Reading a minibinder's contacts with a THUMP domain-containing protein

The target is a THUMP domain-containing protein from a Desulfurococcaceae archaeon, and the binder is a minibinder of 77 residues. Every structure and every binding result below comes from computation, and nothing here has been measured in a laboratory.

Target sequence, possibly one domain of the full protein: MRCFGEQYPGKALLYTYIATTRYSKEERASLEIGDAIYPYDPRVEVLIPDIKGVVVVKSCLEPHLIEAVLGVQTLSAVEYISYVAGCRDVVEQSRELAQHLANTIRGYLEAEGLCIGRVRAPRTGALGREFVNSLLRELRRSLVTDCSYILSLEVFGRLVCYGPVIYLSKRVE
Starting binder sequence: MRKYRQKELTLDEVLEVLKRQFEKLGNEKRAEIYKEKVRRLVAEEDSDEDVPYVVFDEDGFLVSVIYGAGSILIERN

This is the structural model for those sequences.
Amino acid sequence: MRCFGEQYPGKALLYTYIATTRYSKEERASLEIGDAIYPYDPRVEVLIPDIKGVVVVKSCLEPHLIEAVLGVQTLSAVEYISYVAGCRDVVEQSRELAQHLANTIRGYLEAEGLCIGRVRAPRTGALGREFVNSLLRELRRSLVTDCSYILSLEVFGRLVCYGPVIYLSKRVE
Amino acid sequence: MRKYRQKELTLDEVLEVLKRQFEKLGNEKRAEIYKEKVRRLVAEEDSDEDVPYVVFDEDGFLVSVIYGAGSILIERN
């Protein structure tokens, strides 16, 4: 049974999405996203963390369903939304960890047919720029060409999250 | 089936693509805004990176430029 229009057993099967909002539009974006999802998941959670331009969405709807639900919407306050396929807490910034994380993400890129299309990494974050650059250089060594989706790489403090972009902003006539 | 295409372009090639795609939309001001953003990205991330990575959508529109640890999403409007 799909979760839309029905109760689900809990939060154990929740999917996480990260929305990047237009400047200072976090509250508007949260309302737009919540309203779009609510008919299909009335327990959707839309959180505004203390991070500029970011809204976190938790829903029982899996990524392809979220893509379909949002794909018929114009979310005026949203630049893009990505599914969080995985995150790694980087407790040490070694070349070995950068290589290991790169191998994990590359395996995901290849399996899902993704191109790297977005990097969010603050210049003054807990992860040094050199570590992030090393990670991306390792990821780019074998990249080619045709993709079903673009991947977003999102750095939050020491947390590196990655996954496909499932919503890109649409032009308003 | 494939929605995007990724490739490497030199900075000059990226700037030319931005010029041409926004000329087609009649929005040369938007082209100059994105060209300046890309120049700044490459300058601020100026390390030993080789060339930008770019992503085109299925219509051939440049939607993303990646260099170093930074990126720019490009909107039609």
């Amino acid at each position: 049974m799909r979760c839309f229009g029905e109760q689900y057993p809990g939060k154990a099967l929740l999917y996480t999405y990260i929305a990047t909002t237009r400047y200072s539009k976090e509250e508007r974006a949260s309302l737009e996203i919540g309203d779009a999802i609510y008919p299909y998941d009335p327990r959707v959670e839309v959180l505004i963390p203390d991070i500029k331009g970011v809204v976190v969405v938790k829903s029982c709807l899996e990524p392809h369903l979220i893509e379909a639900v949002l794909g018929v919407q114009t979310l005026s306050a949203v630049e893009y939304i990505s599914y969080v396929a995985g995150c790694r807490d980087v407790v040490e910034q070694s070349r070995e960890l950068a290589q290991h994380l790169a191998n994990t993400i590359r395996g995901y890129l290849e399996a899902e047919g993704l191109c790297i299309g977005r990097v969010r990494a603050p210049r003054t974050g807990a992860l040094g720029r050199e570590f992030v650059n090393s990670l991306l250089r390792e990821l780019r060594r074998s990249l080619v060409t045709d993709c079903s989706y673009i991947l977003s790489l999102e750095v939050f403090g020491r947390l590196v999250c990655y996954g496909p972009v499932i919503y890109l902003s649409k032009r308003v006539e | 089936m494939r929605k995007y295409r990724q490739k490497e372009l030199t900075l000059d090639e990226v700037l030319e693509v931005l010029k041409r795609q926004f000329e087609k939309l009649g929005n040369e001001k938007r082209a100059e805004i994105y060209k300046e953003k890309v120049r700044r990205l490459v300058a601020e991330e100026d390390s030993d990176e080789d060339v930008p990575y770019v992503v085109f959508d299925e219509d051939g529109f440049l939607v993303s430029v990646i260099y170093g640890a930074g990126s720019i999403l490009i909107e039609r409007n």

The site on the target has three kinds of surface. One is a helix rich in positive charge, with R129, R137 and R140 beside V132, N133 and L136; R123 lies in a loop nearby. Another is a strand running through C115, I116, R118 and V119, with I150 on a neighboring strand. The last is a pair of loops, one around D146 and C147, the other from S169 to V172. In the starting model, the binder's first residues run along the D146 loop, its acidic loop after the second helix faces the arginines, and its last strand and tail reach Y80, R118 and the S169 loop.

Pick the right word for the E45N variant's predicted binding: stronger or weaker? Weaker, so the starting design remains the current lead. Binder E45 sits in the acidic loop, where its negative charge forms salt bridges with the target's R123 and R129. N45 keeps only a hydrogen bond to R129. Asparagine is polar but uncharged, which probably makes it a poorer partner for two arginines. The salt bridge between binder E49 and the target's R140 is also lost.

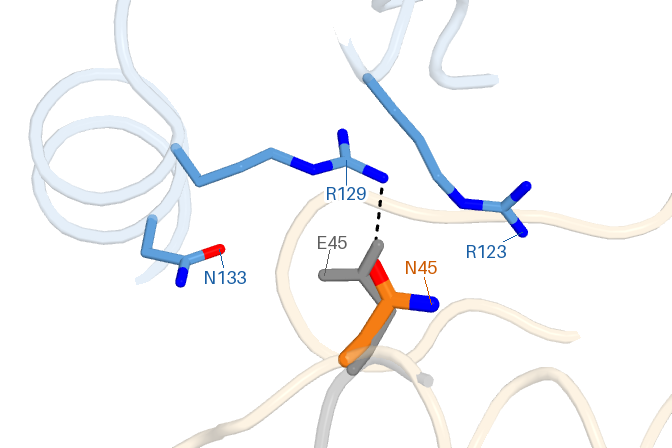
Close-up of E45N, with the old side chain in gray, the new one in orange, and target residues R123, R129 and N133 in blue. In every panel, a dashed line is a polar contact in that particular model; the discussion ignores those that don't recur across predictions.

Assuming the E75Y variant were built, would it beat the current lead at binding the target? Most likely, yes, by prediction, and it becomes the current lead. Binder residue 75 lies in the tail. As glutamate it has a salt bridge with the target's R22 and a hydrogen bond to S169; as tyrosine it rests against S169 instead. The broad aromatic ring may suit this spot better than a charge does. Nearby, the acidic loop rearranges: D48 and E49 lose their salt bridges with R137 and R140, while D50 gains one with R140.

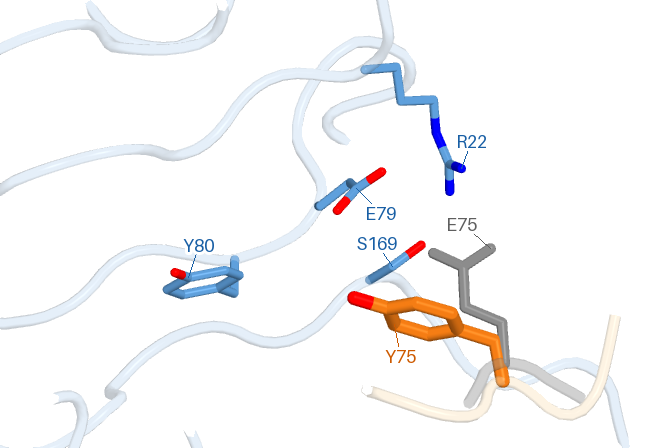
Close-up of E75Y, with target residues R22, E79, Y80 and S169.

Would M1E/R5E/E49Y/G68K be considered an affinity-maturing change? No, it is predicted to erode affinity severely, and the current lead stays. Before the change, M1 offers a backbone hydrogen bond to the target's S148, R5 has a salt bridge with D146, and E49 and G68 lightly touch the arginine-rich helix. Afterward the binder sits differently on the target: E1 grazes V72, E5 holds nothing steadily, Y49 grazes Y8, and K68 lies against K11. Two positive charges side by side probably don't help that new placement. With the whole pose changed, no single replacement can be blamed.

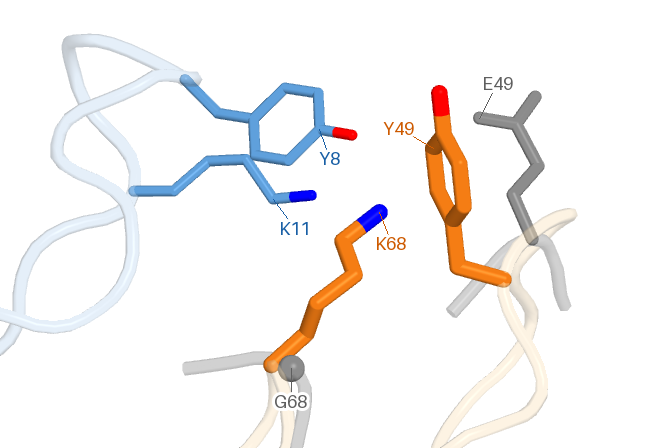
Close-up of G68K and E49Y, with the old binder laid onto the new pose and target residues Y8 and K11.

Pick the right word for the Q6E/N27D/E45Y/A69G variant's predicted binding: stronger or weaker? Much weaker, so the current lead holds. Q6, on the binder's first strand, hydrogen-bonds through its side chain to the backbone of the target's I116 and pairs backbone to backbone with T145. E6 keeps neither bond and only packs against C115 and V144. Y45 leans on R123 but has no charge with which to replace the salt bridges to R123 and R129, a likely cost. G69 swaps contacts with R129, V132 and N133 for a backbone pairing with A121. Residue 27 has no steady contact either way. The replacements came together, so their shares can't be separated.

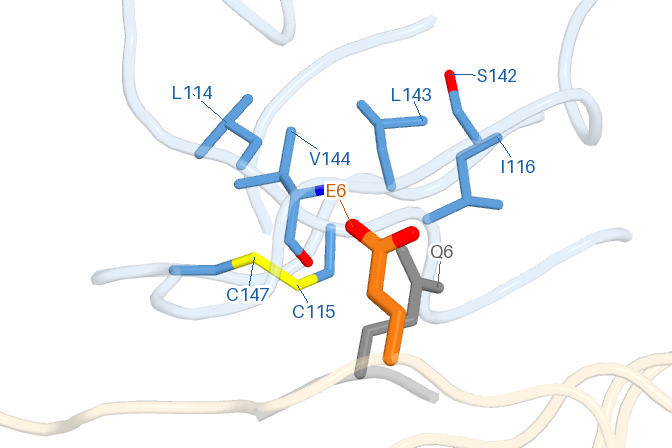
Close-up of Q6E, with target residues L114, C115, I116, S142, L143, V144 and C147.

Assuming the E44R/A69L/Y75F/R76K variant were built, would it beat the current lead? Probably not; it is expected to fall short, and the lead is unchanged. E44, at the end of the second helix, gives a backbone hydrogen bond to the target's R123. R44 packs on R123 instead, bringing like charges together, which may be part of the cost. L69 still covers R129, V132 and N133 and adds L136, but the backbone bond to R129 is gone. F75 stays against S169, while K76 loses R76's contact with R171.

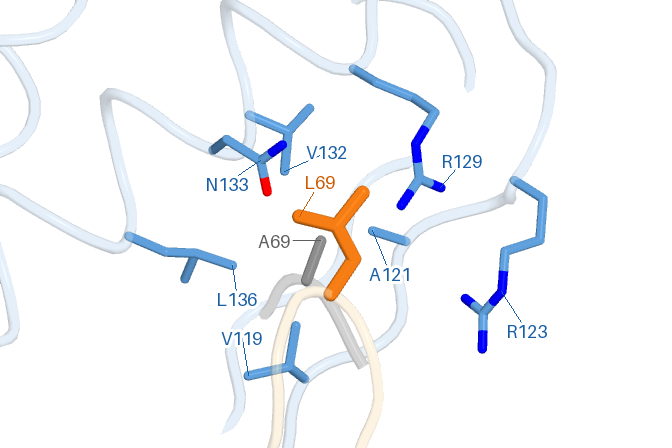
Close-up of A69L, with target residues V119, A121, R123, R129, V132, N133 and L136.

Would R5A/V55A/A69L/R76Q be considered an affinity-maturing change? No, the model has it eroding affinity heavily, and the current lead stays. A5 gives up the salt bridge with the target's D146 and just grazes T145. V55, on the second strand, lightly touches I116, G117 and I150; A55 reaches only I150, plausibly because alanine is smaller. L69 now packs on N133 alone, and Q76 trades R171 for a slight touch on S169. Which loss matters most is unknown.

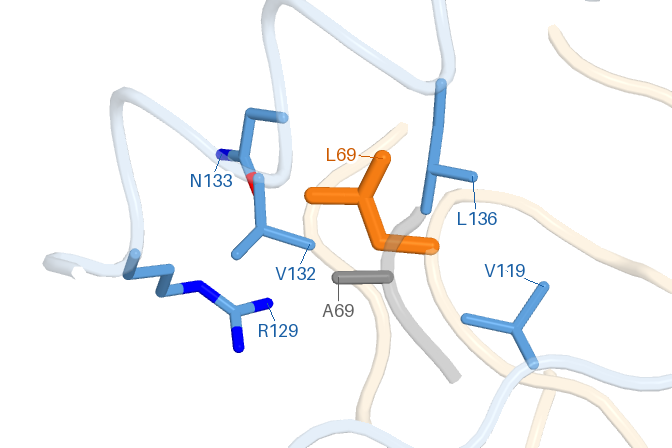
Close-up of A69L, with target residues V119, R129, V132, N133 and L136.

Pick the right word for the E8N/L73F/Y75P variant's predicted binding: stronger or weaker? Weaker, and the current lead remains. E8 packs on the target's L143, but N8 has no steady contact, perhaps because asparagine is shorter. On the last strand, L73 covers Y80 and R118, whereas F73 turns to E79 and L168. P75 only brushes R22 and S169. S71 also loses its packing on R118, although R2, Y4 and D46 each pick up a contact. The combination hides which replacement does the harm.

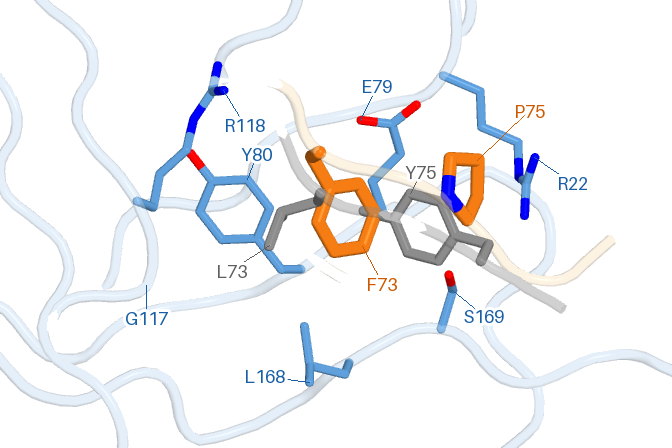
Close-up of L73F and Y75P, with target residues R22, E79, Y80, G117, R118, L168 and S169.

Assuming the E44Y variant were built, would it beat the current lead? Probably not; it is predicted to fall far short, and the lead stands. This replacement is alone, so the result belongs to it. E44 contributes a backbone hydrogen bond to the target's R123, but with Y44 the model finds no placement it can trust. Since that bond comes from the backbone and not the glutamate side chain, the contacts don't explain so large a drop.

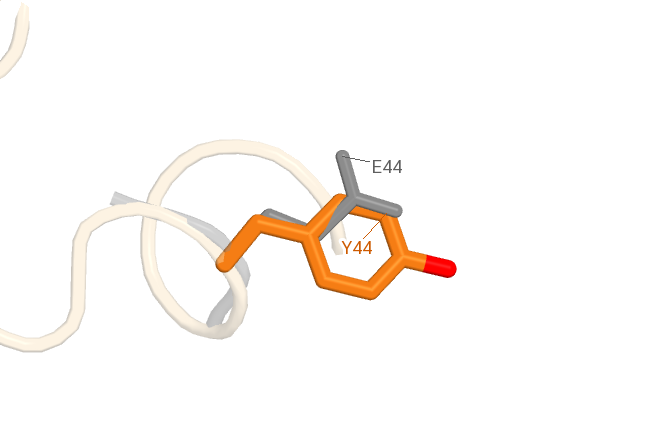
Close-up of E44Y, with the variant laid onto the earlier design's pose and no target residue close enough to be drawn.

Would R2K/V55I/I66M be considered an affinity-maturing change? Yes, it is predicted to mature affinity, and it becomes the current lead. K2 gives up R2's salt bridge with the target's D146 but packs on D146 and C147. I55 now packs firmly on C115 and I150, where V55 made only light contact; its larger nonpolar side chain probably helps. M66, on the third strand, still covers I116 and G117. D46 also gains a backbone hydrogen bond to N133. The gain belongs to the set, not to any one member.

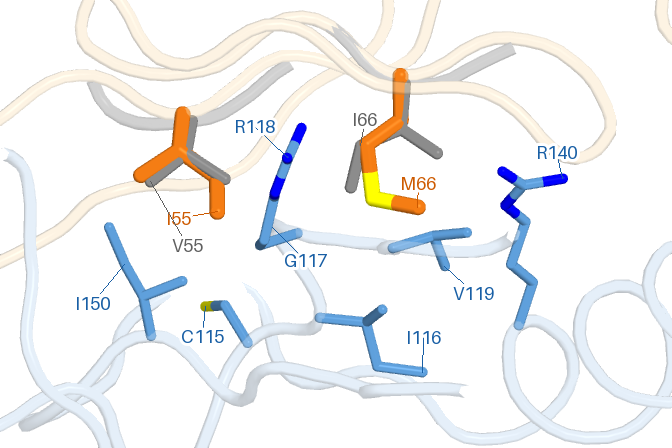
Close-up of I66M and V55I, with target residues C115, I116, G117, R118, V119, R140 and I150.

Pick the right word for the E44Y/E49Y/G68W/R76I variant's predicted binding: stronger or weaker? Much weaker, so the current lead is kept. In that lead, E49 has a salt bridge with the target's R140, G68 gives the same arginine a backbone hydrogen bond, and E44 and R76 touch the target only lightly. The variant has no reliable pose, so there are no new contacts to read. Tyrosine at 49 removes a negative charge facing R140, a plausible part of the loss, and E44Y has already done badly alone.

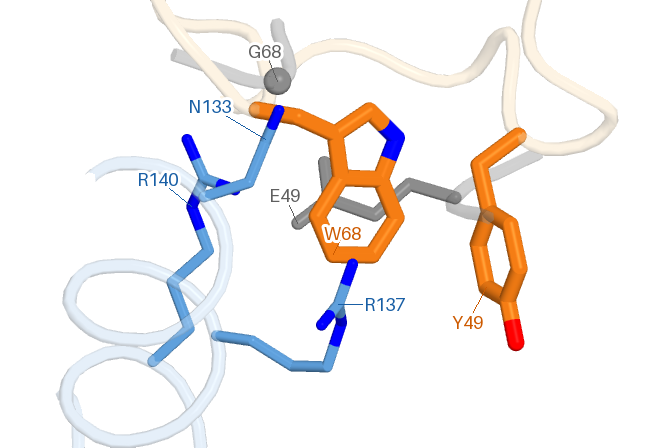
Close-up of G68W and E49Y, with the variant laid onto the earlier design's pose and target residues N133, R137 and R140.

Assuming the R5M/D57E/M66L/Y67W variant were built, would it beat the current lead? Probably not; a large shortfall is predicted, and the lead doesn't change. R5 has its salt bridge with the target's D146, M66 packs on I116 and G117, Y67 grazes R140, and D57 touches nothing steadily. Again the model can't place the variant with confidence. M66L and Y67W are fairly conservative, and D57E keeps its charge, so the contacts don't show why the drop is so large.

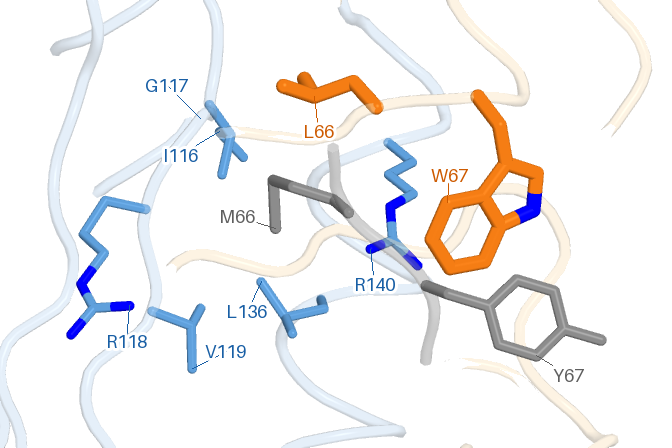
Close-up of M66L and Y67W, with the variant laid onto the earlier design's pose and target residues I116, G117, R118, V119, L136 and R140.

Would K2Q/Q6L/Y75F be considered an affinity-maturing change? No, it is predicted to erode affinity greatly, and the current lead stays. K2 packs on the target's D146 and C147, Q6 bonds to I116 and T145 while covering C115, and Y75 packs on E79 and S169. No trustworthy pose survives the change. Leucine's side chain can't hydrogen-bond, so L6 could not replace Q6's bond to the I116 backbone, which may contribute.

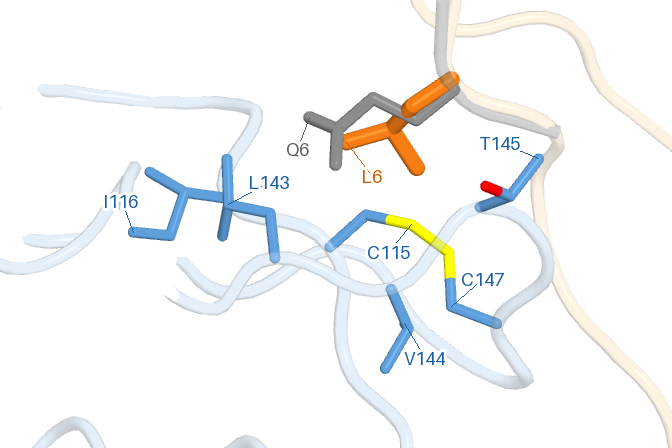
Close-up of Q6L, with the variant laid onto the earlier design's pose and target residues C115, I116, L143, V144, T145 and C147.

Pick the right word for the P52L/I72F/L73F/Y75P variant's predicted binding: stronger or weaker? Stronger, and it becomes the current lead. F73 keeps L73's contacts with the target's Y80 and R118 and adds I150 and L168, probably because the larger aromatic side chain covers more surface. P75 leaves E79 and S169 for R171 and V172. N77 now pairs backbone to backbone with K170, and R30 packs on V172. F72 merely grazes R118, L52 has no steady contact, and S64 loses its packing on G117. L73F and Y75P also appeared in the weaker set with E8N, so their effect seems to depend on their surroundings.

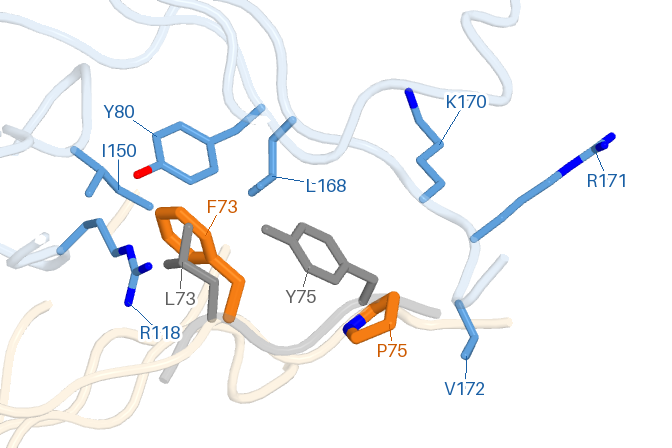
Close-up of L73F and Y75P, with target residues Y80, R118, I150, L168, K170, R171 and V172.

Assuming the R5E variant were built, would it beat the current lead? Probably not; they'd be about even by prediction, and the lead is kept. R5 has a salt bridge with the target's D146, while E5 puts a second negative charge near it. That should be unfavorable, yet little changes overall, and the contacts don't say what compensates.

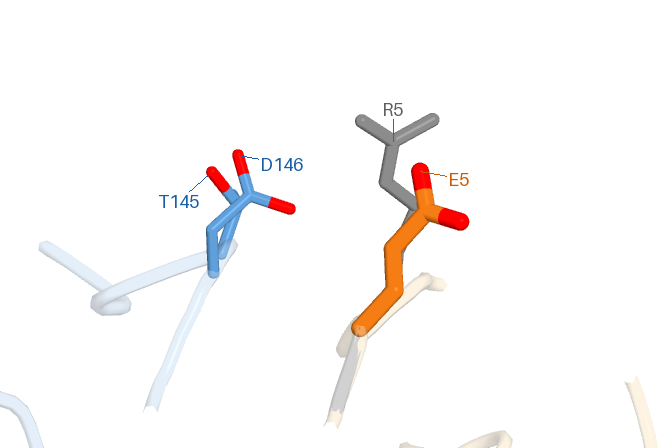
Close-up of R5E, with target residues T145 and D146.

Would E45R/D46N/I55Q/N77E be considered an affinity-maturing change? No, a severe loss of affinity is predicted, and the current lead remains. E45 bridges the target's R123 and R129, D46 grazes N133, I55 packs on C115 and I150, and N77 pairs with the backbone of K170 and V172. The variant has no dependable pose. R45 would turn a positive charge toward two arginines, a likely problem, though the other replacements may share the blame.

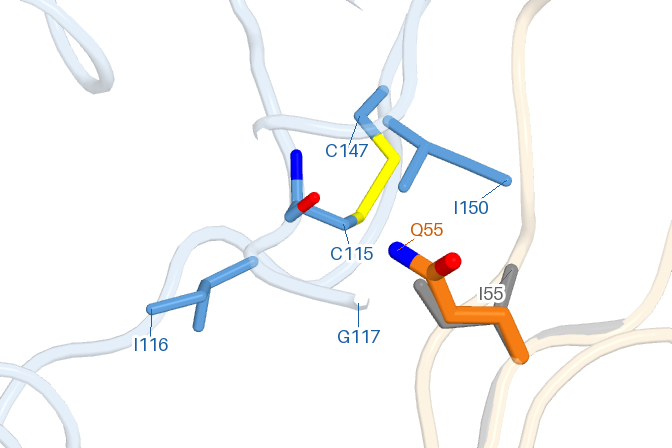
Close-up of I55Q, with the variant laid onto the earlier design's pose and target residues C115, I116, G117, C147 and I150.

Pick the right word for the I55L variant's predicted binding: stronger or weaker? Neither; about equal, so the current lead stays. L55 packs on the target's C115 and I150 just as I55 does, which fits two nonpolar side chains of similar size. A few contacts disappear elsewhere, including E49's salt bridge with R140, without a clear effect on the prediction.

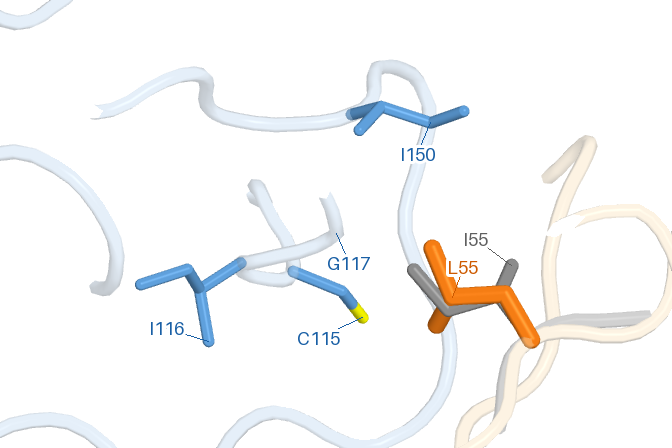
Close-up of I55L, with target residues C115, I116, G117 and I150.

The overall best is therefore the P52L/I72F/L73F/Y75P variant, which also carries K2, I55 and M66 from the earlier lead. It is predicted to bind far better than the starting design, with a confidently modelled interface.

Final binder sequence: MKKYRQKELTLDEVLEVLKRQFEKLGNEKRAEIYKEKVRRLVAEEDSDEDVLYVIFDEDGFLVSVMYGAGSFFIPRN

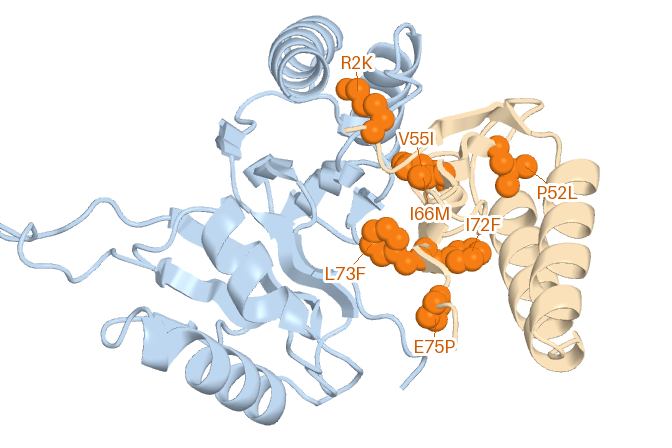
The whole final complex, with the target in pale blue, the binder in pale orange, and side chains that differ from the start as orange spheres.

What does this target want from a binder? Above all, the predictions favor negative charge facing its arginines. E45 is the clearest case: asparagine alone weakens binding, and tyrosine and arginine appear only in much weaker sets. D48 and E49 serve R137 and R140 in the same way, and both sets with E49Y do badly. E44 is worth keeping too, since tyrosine there is very costly by itself, for reasons the contacts leave open.

Against C115 and I150, position 55 favors a medium-sized nonpolar side chain. Isoleucine and leucine come out even, while alanine and glutamine occur only in losing sets. Position 6 favors glutamine, which can both pack and hydrogen-bond, though its replacements were never tested alone. At the tail, tyrosine beats glutamate at 75, and phenylalanine at 73 with proline at 75 belongs to the best design, but that pair needs the right surroundings.

The predictions advise against positive charge near R123 and R129, and suggest caution about enlarging G68 or changing A69, since those changes appear only in losing sets. The salt bridge from R5 to D146 looks appealing but seems dispensable: reversing its charge alone makes little predicted difference.